Side-chain replacements in a nanobody against a cotton DOG1 domain-containing protein

The starting design was a nanobody of 125 residues, modelled against a helical surface of a DOG1 domain-containing protein from Gossypium. All structures here were predicted, and every verdict on binding was computed from their interfaces rather than measured.

Target sequence: MMREKEQKSIKEGQRQVGAKLQAINYECGQLRRETNRIIQQTATTQIRLALMFNILKAREEGDFAKAHQLTALLREVVAMDELIAQI

Starting nanobody sequence: QVQLVESGGGVVQPGRSLRLSCAASGSISSINLMGWYRQAPGKQRELVASIITIGGRTNYADSVKGRFTISRDNSKNTMYLQMNSLKPEDTAVYYCYALPNVRDSSGNEVLEVYWGQGTQVTVSS

Co-folded model of the target and the binder:
Amino acid sequence: MMREKEQKSIKEGQRQVGAKLQAINYECGQLRRETNRIIQQTATTQIRLALMFNILKAREEGDFAKAHQLTALLREVVAMDELIAQI
Amino acid sequence: QVQLVESGGGVVQPGRSLRLSCAASGSISSINLMGWYRQAPGKQRELVASIITIGGRTNYADSVKGRFTISRDNSKNTMYLQMNSLKPEDTAVYYCYALPNVRDSSGNEVLEVYWGQGTQVTVSS
């Protein structure tokens, strides 16, 4: 049978564990956001490089209309990247 | 080889909605970028909407912001363009494009741009 003093001690311990779990959850959240930002930056870099190579290939083949369209697409990807950097 | 197939085009009255689909098929390990262009008769091609699949980030032409929504079904390599509050100015052939990660004949993964054949959208009173 628990005494009132033991119940109060148990409840205080439960509160402190809860606070530590919240702090861990906050830290994990911050790490997850940072990791997602890096993943997104890597993904957009890969897209930009691929578009640059496709533009060069189109120009080498003489398909300047394709190169122009791909350049417009590259500019859109760059614009999305700049918006992300300001957030 | 990768093939992009558009569907969902048609003739509608102003103010109505259409939903376009673009399904990608072939030897695809992933798709990094998808989107839509449109071209009206006598006009230059216009980039309408795009989505970067990791993170789901989107971009829209100013002429369609607030009316069009691009989305993707990760499980089906399918992209959608929901077109609400359609106007006669939206009349065009709509083309999808994608930047899939494909395997070449040597088994290497490369990123290549593919274009669809287009679907006609006509908005007329």

Residues are numbered sequentially along each chain, not by an antibody convention. From CDR1, the nanobody's Asn32 and Leu33 rested on target Ile47, with Leu33 also reaching Leu73. From CDR2, Ile52 lay against target Thr44, Ile47 and Met80, Ile54 against Ala43, and Arg57 against Ile84, while Asn59 hydrogen-bonded to Glu76. The CDR3 residues Tyr97, Leu99, Leu111 and Val113 together covered target Ile47, Ala50, Leu70 and Leu73. In the framework, Arg45 hydrogen-bonded to target Gln69 and Leu47 leaned on Glu76. Each new design was made from the best design so far and compared with it.

Ser50Pro + Arg57Met, both in CDR2, rendered the nanobody more potent in predicted binding. Ser50 had only grazed target Met80, whereas the proline ring sat against both Met80 and Glu76. Met57 kept the arginine's contact with target Ile84 and added Met80 and Leu83, a nonpolar patch well suited to a flexible, uncharged side chain. The nanobody's Leu33 also gained contact with target Val77. This comparison could not divide the credit between the replacements, and both were carried forward.

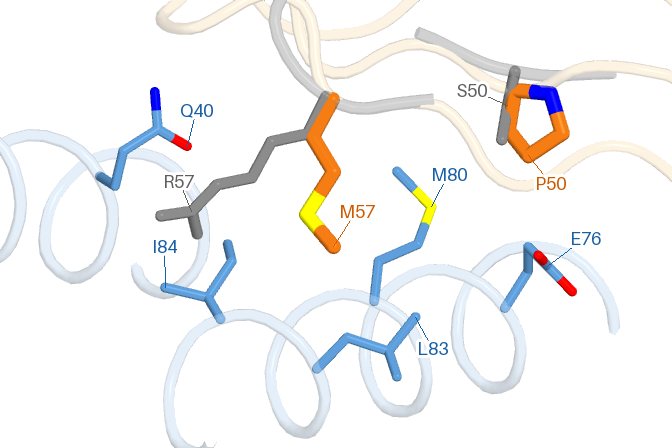
Ser50Pro + Arg57Met near target Glu76, Met80, Leu83 and Ile84, with old side chains in gray, new ones in orange and target residues in blue. Each close-up shows one of several predicted models, with close polar atoms joined by dashes; the description keeps to bonds found in a majority of the models.

Carrying Pro50Leu + Gly55Tyr, the nanobody was probably a far weaker binder than the best design so far. It could no longer be placed reliably on the target. Pro50 had fitted against target Glu76 and Met80, and Gly55 had just brushed Gln40. Both replacements added bulk, so crowding at either site was plausible. Neither was kept.

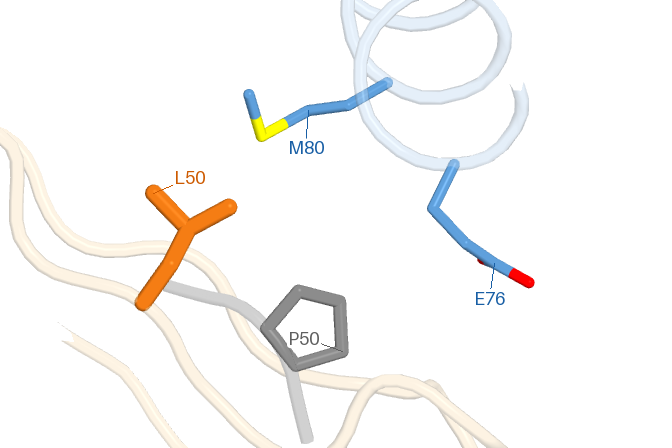
Pro50Leu beside target Glu76 and Met80.

In the computed comparison, Leu33Phe was predicted to strengthen binding. The phenylalanine in CDR1 touched the same target residues as the leucine had, Ile47, Leu73 and Val77, so the gain did not come from new partners. Its broad ring probably filled this hydrophobic surface more completely. Although the nanobody's Leu47 lost a contact with target Ala72, this became the best design so far.

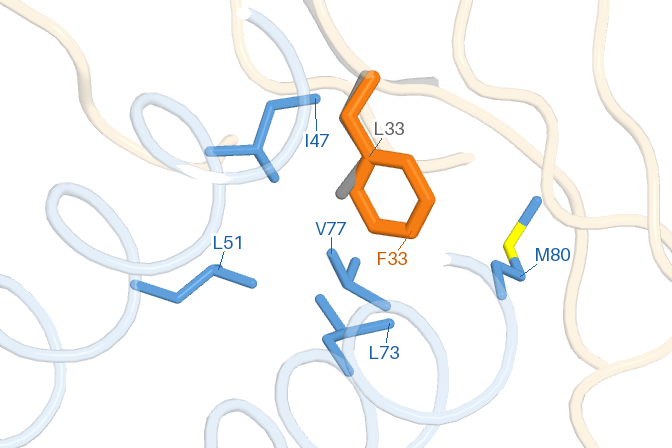
Leu33Phe among target Ile47, Leu73 and Val77.

For the nanobody carrying Phe33Met, the predicted association with the target was disfavored. Methionine still met target Ile47 and Val77 but lost Leu73. Elsewhere, the nanobody's Ile52 left target Thr44, Leu99 left Ala50, and Val113 lost a backbone hydrogen bond to Asn54, while Leu47 and Asn59 gained packing against target Ala72 and Glu76, respectively. A slender chain seemed to support the interface less well than a rigid ring, and Phe33 stayed.

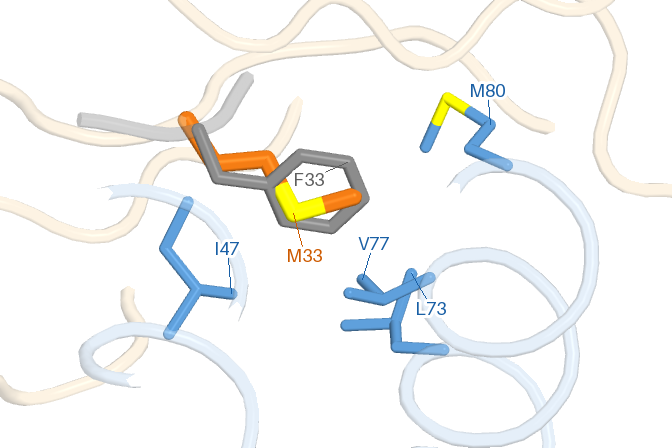
Phe33Met with target Ile47, Leu73 and Val77.

With Arg103Pro, the complex was expected to be about as stable as before. Neither side chain at this CDR3 position held a lasting contact with the target, which may explain why removing a charge and restricting the backbone mattered so little. Arg103 was retained.

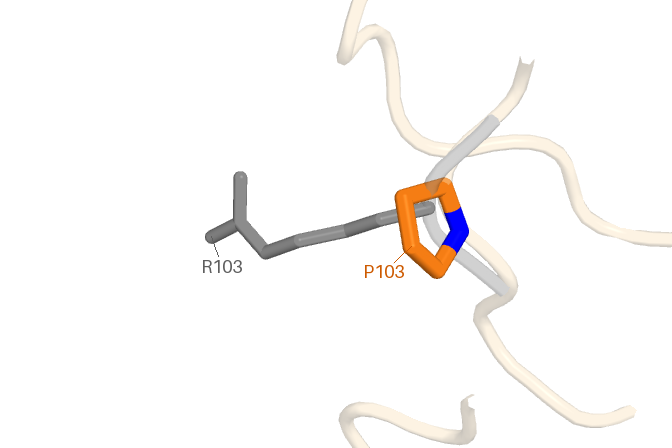
Arg103Pro, with no target residue near enough to be drawn.

Pro50His rendered the nanobody far less potent in the prediction, and no dependable binding orientation emerged. Here a single replacement was responsible. The space beside target Glu76 and Met80 had accepted serine and proline, both small, and an imidazole ring was probably too large for it. Pro50 remained.

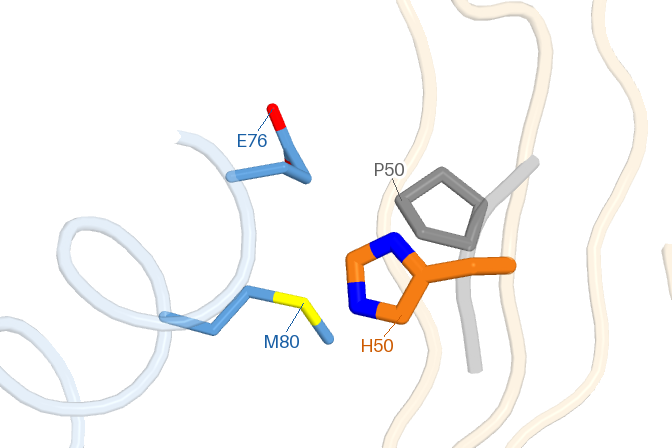
Pro50His laid onto the earlier design's pose, next to target Glu76 and Met80.

Carrying Pro50Ile + Met57Ile + Leu111Gln, the nanobody probably bound far more weakly, and its position on the target became uncertain. The branched isoleucine at 50 was bulkier than proline, and the one at 57 had less reach than the methionine spanning target Met80, Leu83 and Ile84. Glutamine put a polar group where Leu111 had rested on target Ala50, its backbone hydrogen-bonded to Asn54. Any of these could have contributed, and all were discarded.

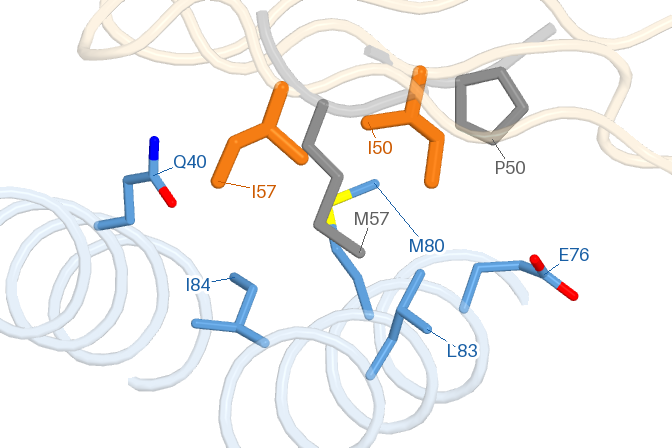
Pro50Ile + Met57Ile near target Glu76, Met80, Leu83 and Ile84.

Phe33Leu + Leu111Phe + Val113Leu was predicted to weaken binding greatly, leaving no trustworthy model of the complex. Leucine at 33 had supported a bound pose in earlier designs, so that reversal alone seemed an unlikely explanation. The other replacements enlarged CDR3 side chains lying on target Ala50 and Leu70, at positions whose backbones both hydrogen-bonded to target Asn54. Extra bulk may have displaced this stretch of the loop. The design was set aside.

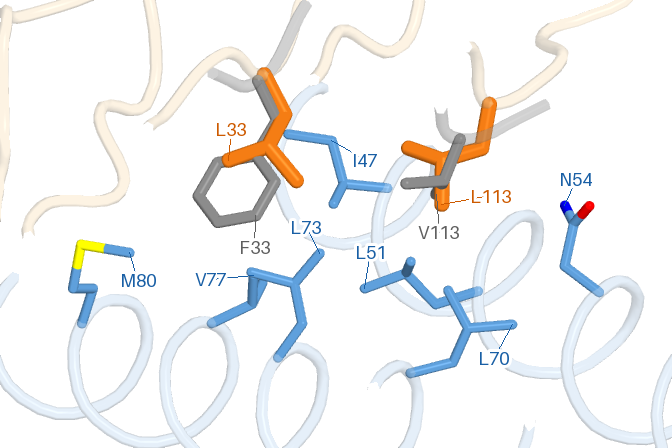
Phe33Leu + Val113Leu with target Ile47, Asn54, Leu70, Leu73 and Val77.

For the nanobody carrying Asn32Leu + Ile54Gly + Met57Arg, the modelled association was strongly disfavored. Leu32 added target Gln46 to the existing contact with Ile47, but CDR2 loosened. Gly54 lost the isoleucine's packing on target Ala43 and its backbone hydrogen bond to Gln40. Arg57 only skimmed target Met80 and Ile87, and Pro50 slipped away from Glu76. Framework Leu47 regained target Ala72, yet the losses in CDR2 apparently outweighed the gains, and none of the replacements was kept.

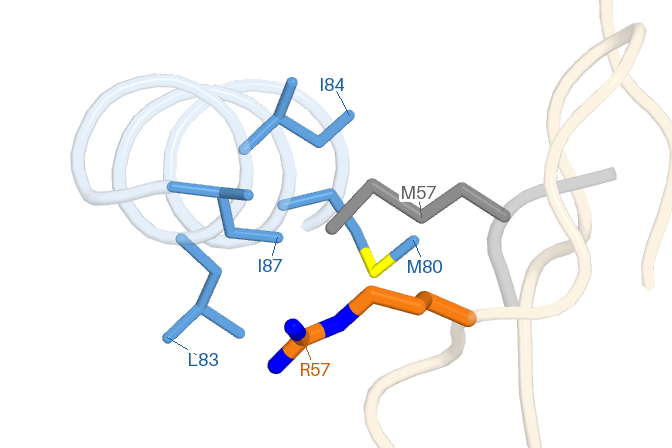
Met57Arg near target Met80, Leu83, Ile84 and Ile87.

With Met57Arg alone, the complex was expected to be less stable. Arginine hydrogen-bonded to target Thr44 and still touched Ile84, but gave up Met80 and Leu83. The nanobody's Ile52 also lost target Thr44, and Ile54 lost its backbone bond to Gln40, though Asn59 gained packing on Glu76. The new hydrogen bond apparently did not repay the lost nonpolar coverage. This isolated the value of Met57, which stayed. The drop was also smaller than in the preceding design, suggesting that Ile54Gly or Asn32Leu had added to the cost there.

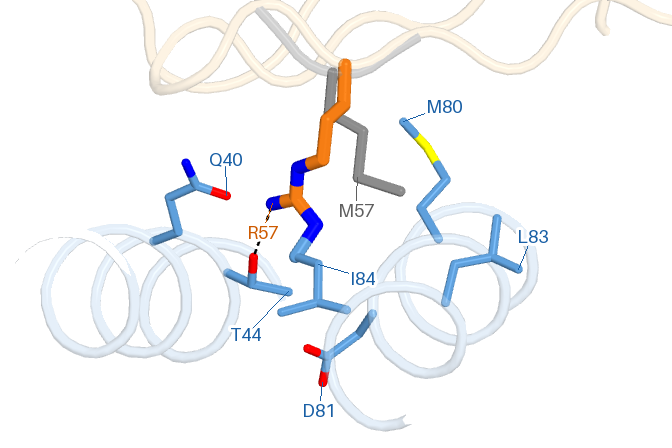
Met57Arg with target Thr44, Met80, Leu83 and Ile84.

Ile52Arg + Val113Asp rendered the nanobody far less potent in predicted binding, with no reliable placement on the target. Ile52 had nestled among target Thr44, Ile47 and Met80, and Val113 had rested on Leu70. Each replacement thus brought a charge onto a largely hydrophobic surface, where shedding its water would be costly. Their effects could not be separated, and both were dropped.

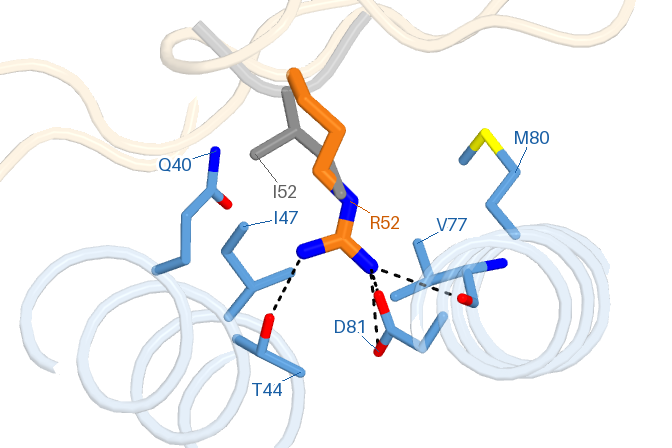
Ile52Arg amid target Thr44, Ile47 and Met80.

Carrying Pro50Asn + Met57Ile + Leu111Phe, the nanobody was probably a much weaker binder, and the model found no convincing pose. Asparagine put a polar amide beside target Met80, isoleucine shortened the reach toward Leu83 and Ile84, and phenylalanine added bulk over Ala50. The result fitted a tight space at nanobody position 50, but Met57Ile and Leu111Phe had each appeared in another design that lost its pose, so no single cause could be assigned. The best design so far stood.

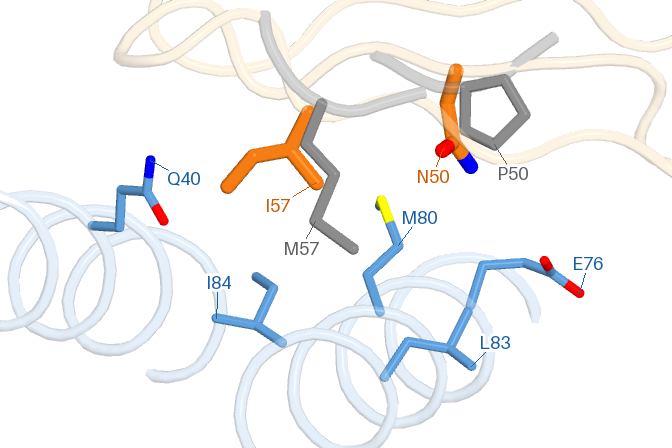
Pro50Asn + Met57Ile beside target Glu76, Met80, Leu83 and Ile84.

In the computed comparison, Asn32Leu + Ile54Arg + Gly55Leu was predicted to strengthen binding. Leu32 again lay against target Gln46 and Ile47. Arg54 kept contact with target Ala43, presumably through its hydrocarbon stem, although the backbone bond to Gln40 was lost. Leu55 packed against target Gln40 and Ala43, where glycine had offered almost nothing. The wider coverage of this helix plausibly outweighed both the lost bond and Ile52's lost contact with target Thr44. All three replacements were carried forward, with their individual shares unknown.

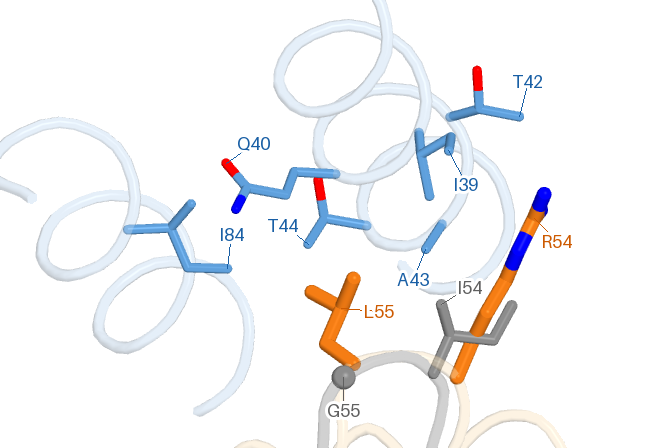
Ile54Arg + Gly55Leu near target Gln40, Ala43 and Thr44.

For the nanobody carrying Pro100Val, the predicted association was less favorable than for the best design so far. Neither residue made a persistent target contact, but the nanobody's Val113 lost its backbone hydrogen bond to target Asn54. The proline may have held CDR3 in a shape that presented this bond, and it was retained.

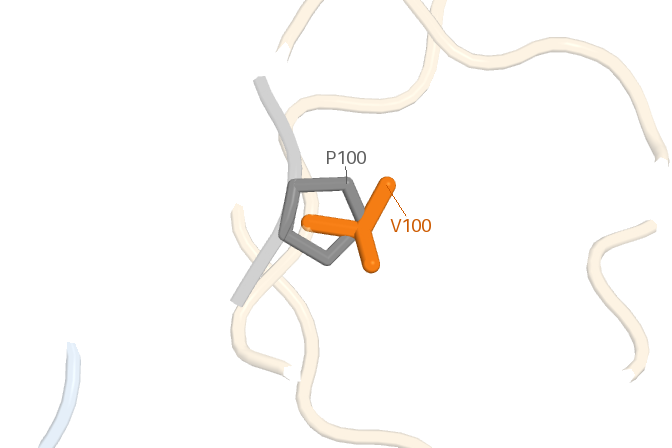
Pro100Val, with no target residue within drawing distance.

With Ser29Leu, the complex was expected to be roughly as stable as before. Neither residue at this CDR1 position engaged the target consistently, so the added hydrophobic surface apparently had nothing to cover. Ser29 stayed.

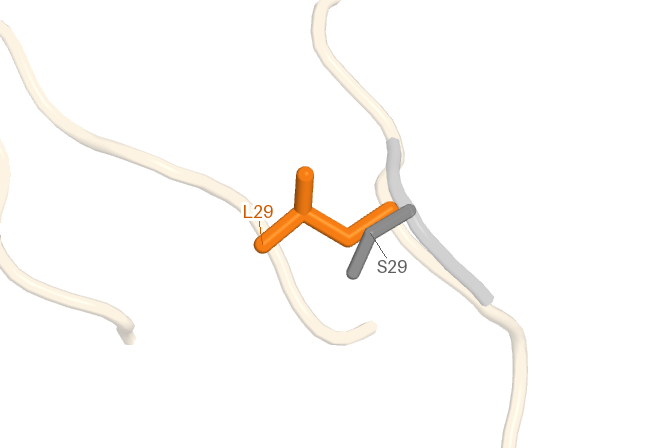
Ser29Leu, with no target residue close enough to show.

Leu99Glu rendered the nanobody far less potent in the prediction, and a well-defined complex no longer appeared. Leu99 in CDR3 had lain on target Ile47 and Ala50, neither of which could pair with a carboxylate. Burying an unpartnered charge was the likely penalty, and the leucine was kept.

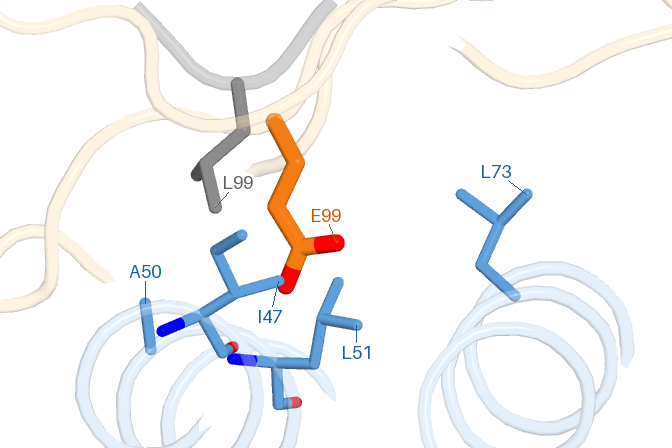
Leu99Glu laid onto the earlier design's pose, beside target Ile47 and Ala50.

The best design overall therefore carried Asn32Leu + Leu33Phe + Ser50Pro + Ile54Arg + Gly55Leu + Arg57Met. Its predicted binding was far better than that of the starting design, though the modelled interface was only moderately confident.

Final nanobody sequence: QVQLVESGGGVVQPGRSLRLSCAASGSISSILFMGWYRQAPGKQRELVAPIITRLGMTNYADSVKGRFTISRDNSKNTMYLQMNSLKPEDTAVYYCYALPNVRDSSGNEVLEVYWGQGTQVTVSS

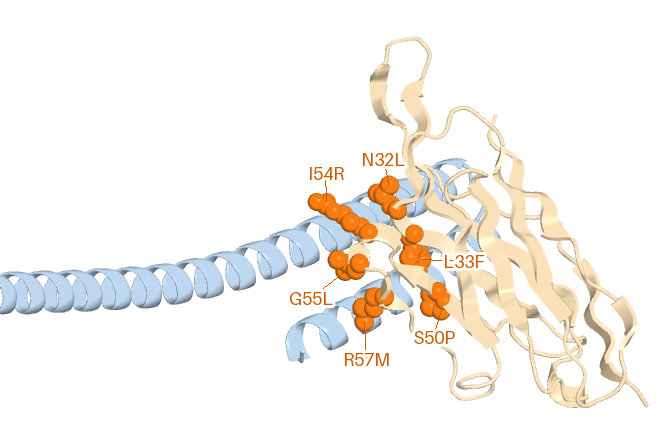
The whole final complex, with the target in pale blue, the nanobody in pale orange and the side chains that differ from the start as orange spheres.

Against this target, the predictions favored close nonpolar coverage of the surface formed by Ile47, Ala50, Leu70, Leu73, Val77 and Met80. On the nanobody, phenylalanine did better than leucine or methionine at 33, and uncharged methionine did better than arginine at 57, over target Met80, Leu83 and Ile84. Position 50 appeared to need a compact residue such as proline, and the aliphatic residues at 52, 99, 111 and 113 were best left in place. Leu32, Arg54 and Leu55 were favored as a group along the target helix from Gln40 to Ile47.

Polar contacts bordered this core in the final model. The nanobody's Tyr37 and Arg45 hydrogen-bonded to target Gln69, Asn59 to Glu76, and the backbones of Leu111 and Val113 to Asn54, while Glu112 formed a salt bridge with target Lys57. The replacements at nanobody positions 29 and 103, away from the interface, made little difference. The predictions argued against bulk at 50, against charge on the hydrophobic core, as at 99, and against removing Pro100, which seemed to support the interface without being part of it.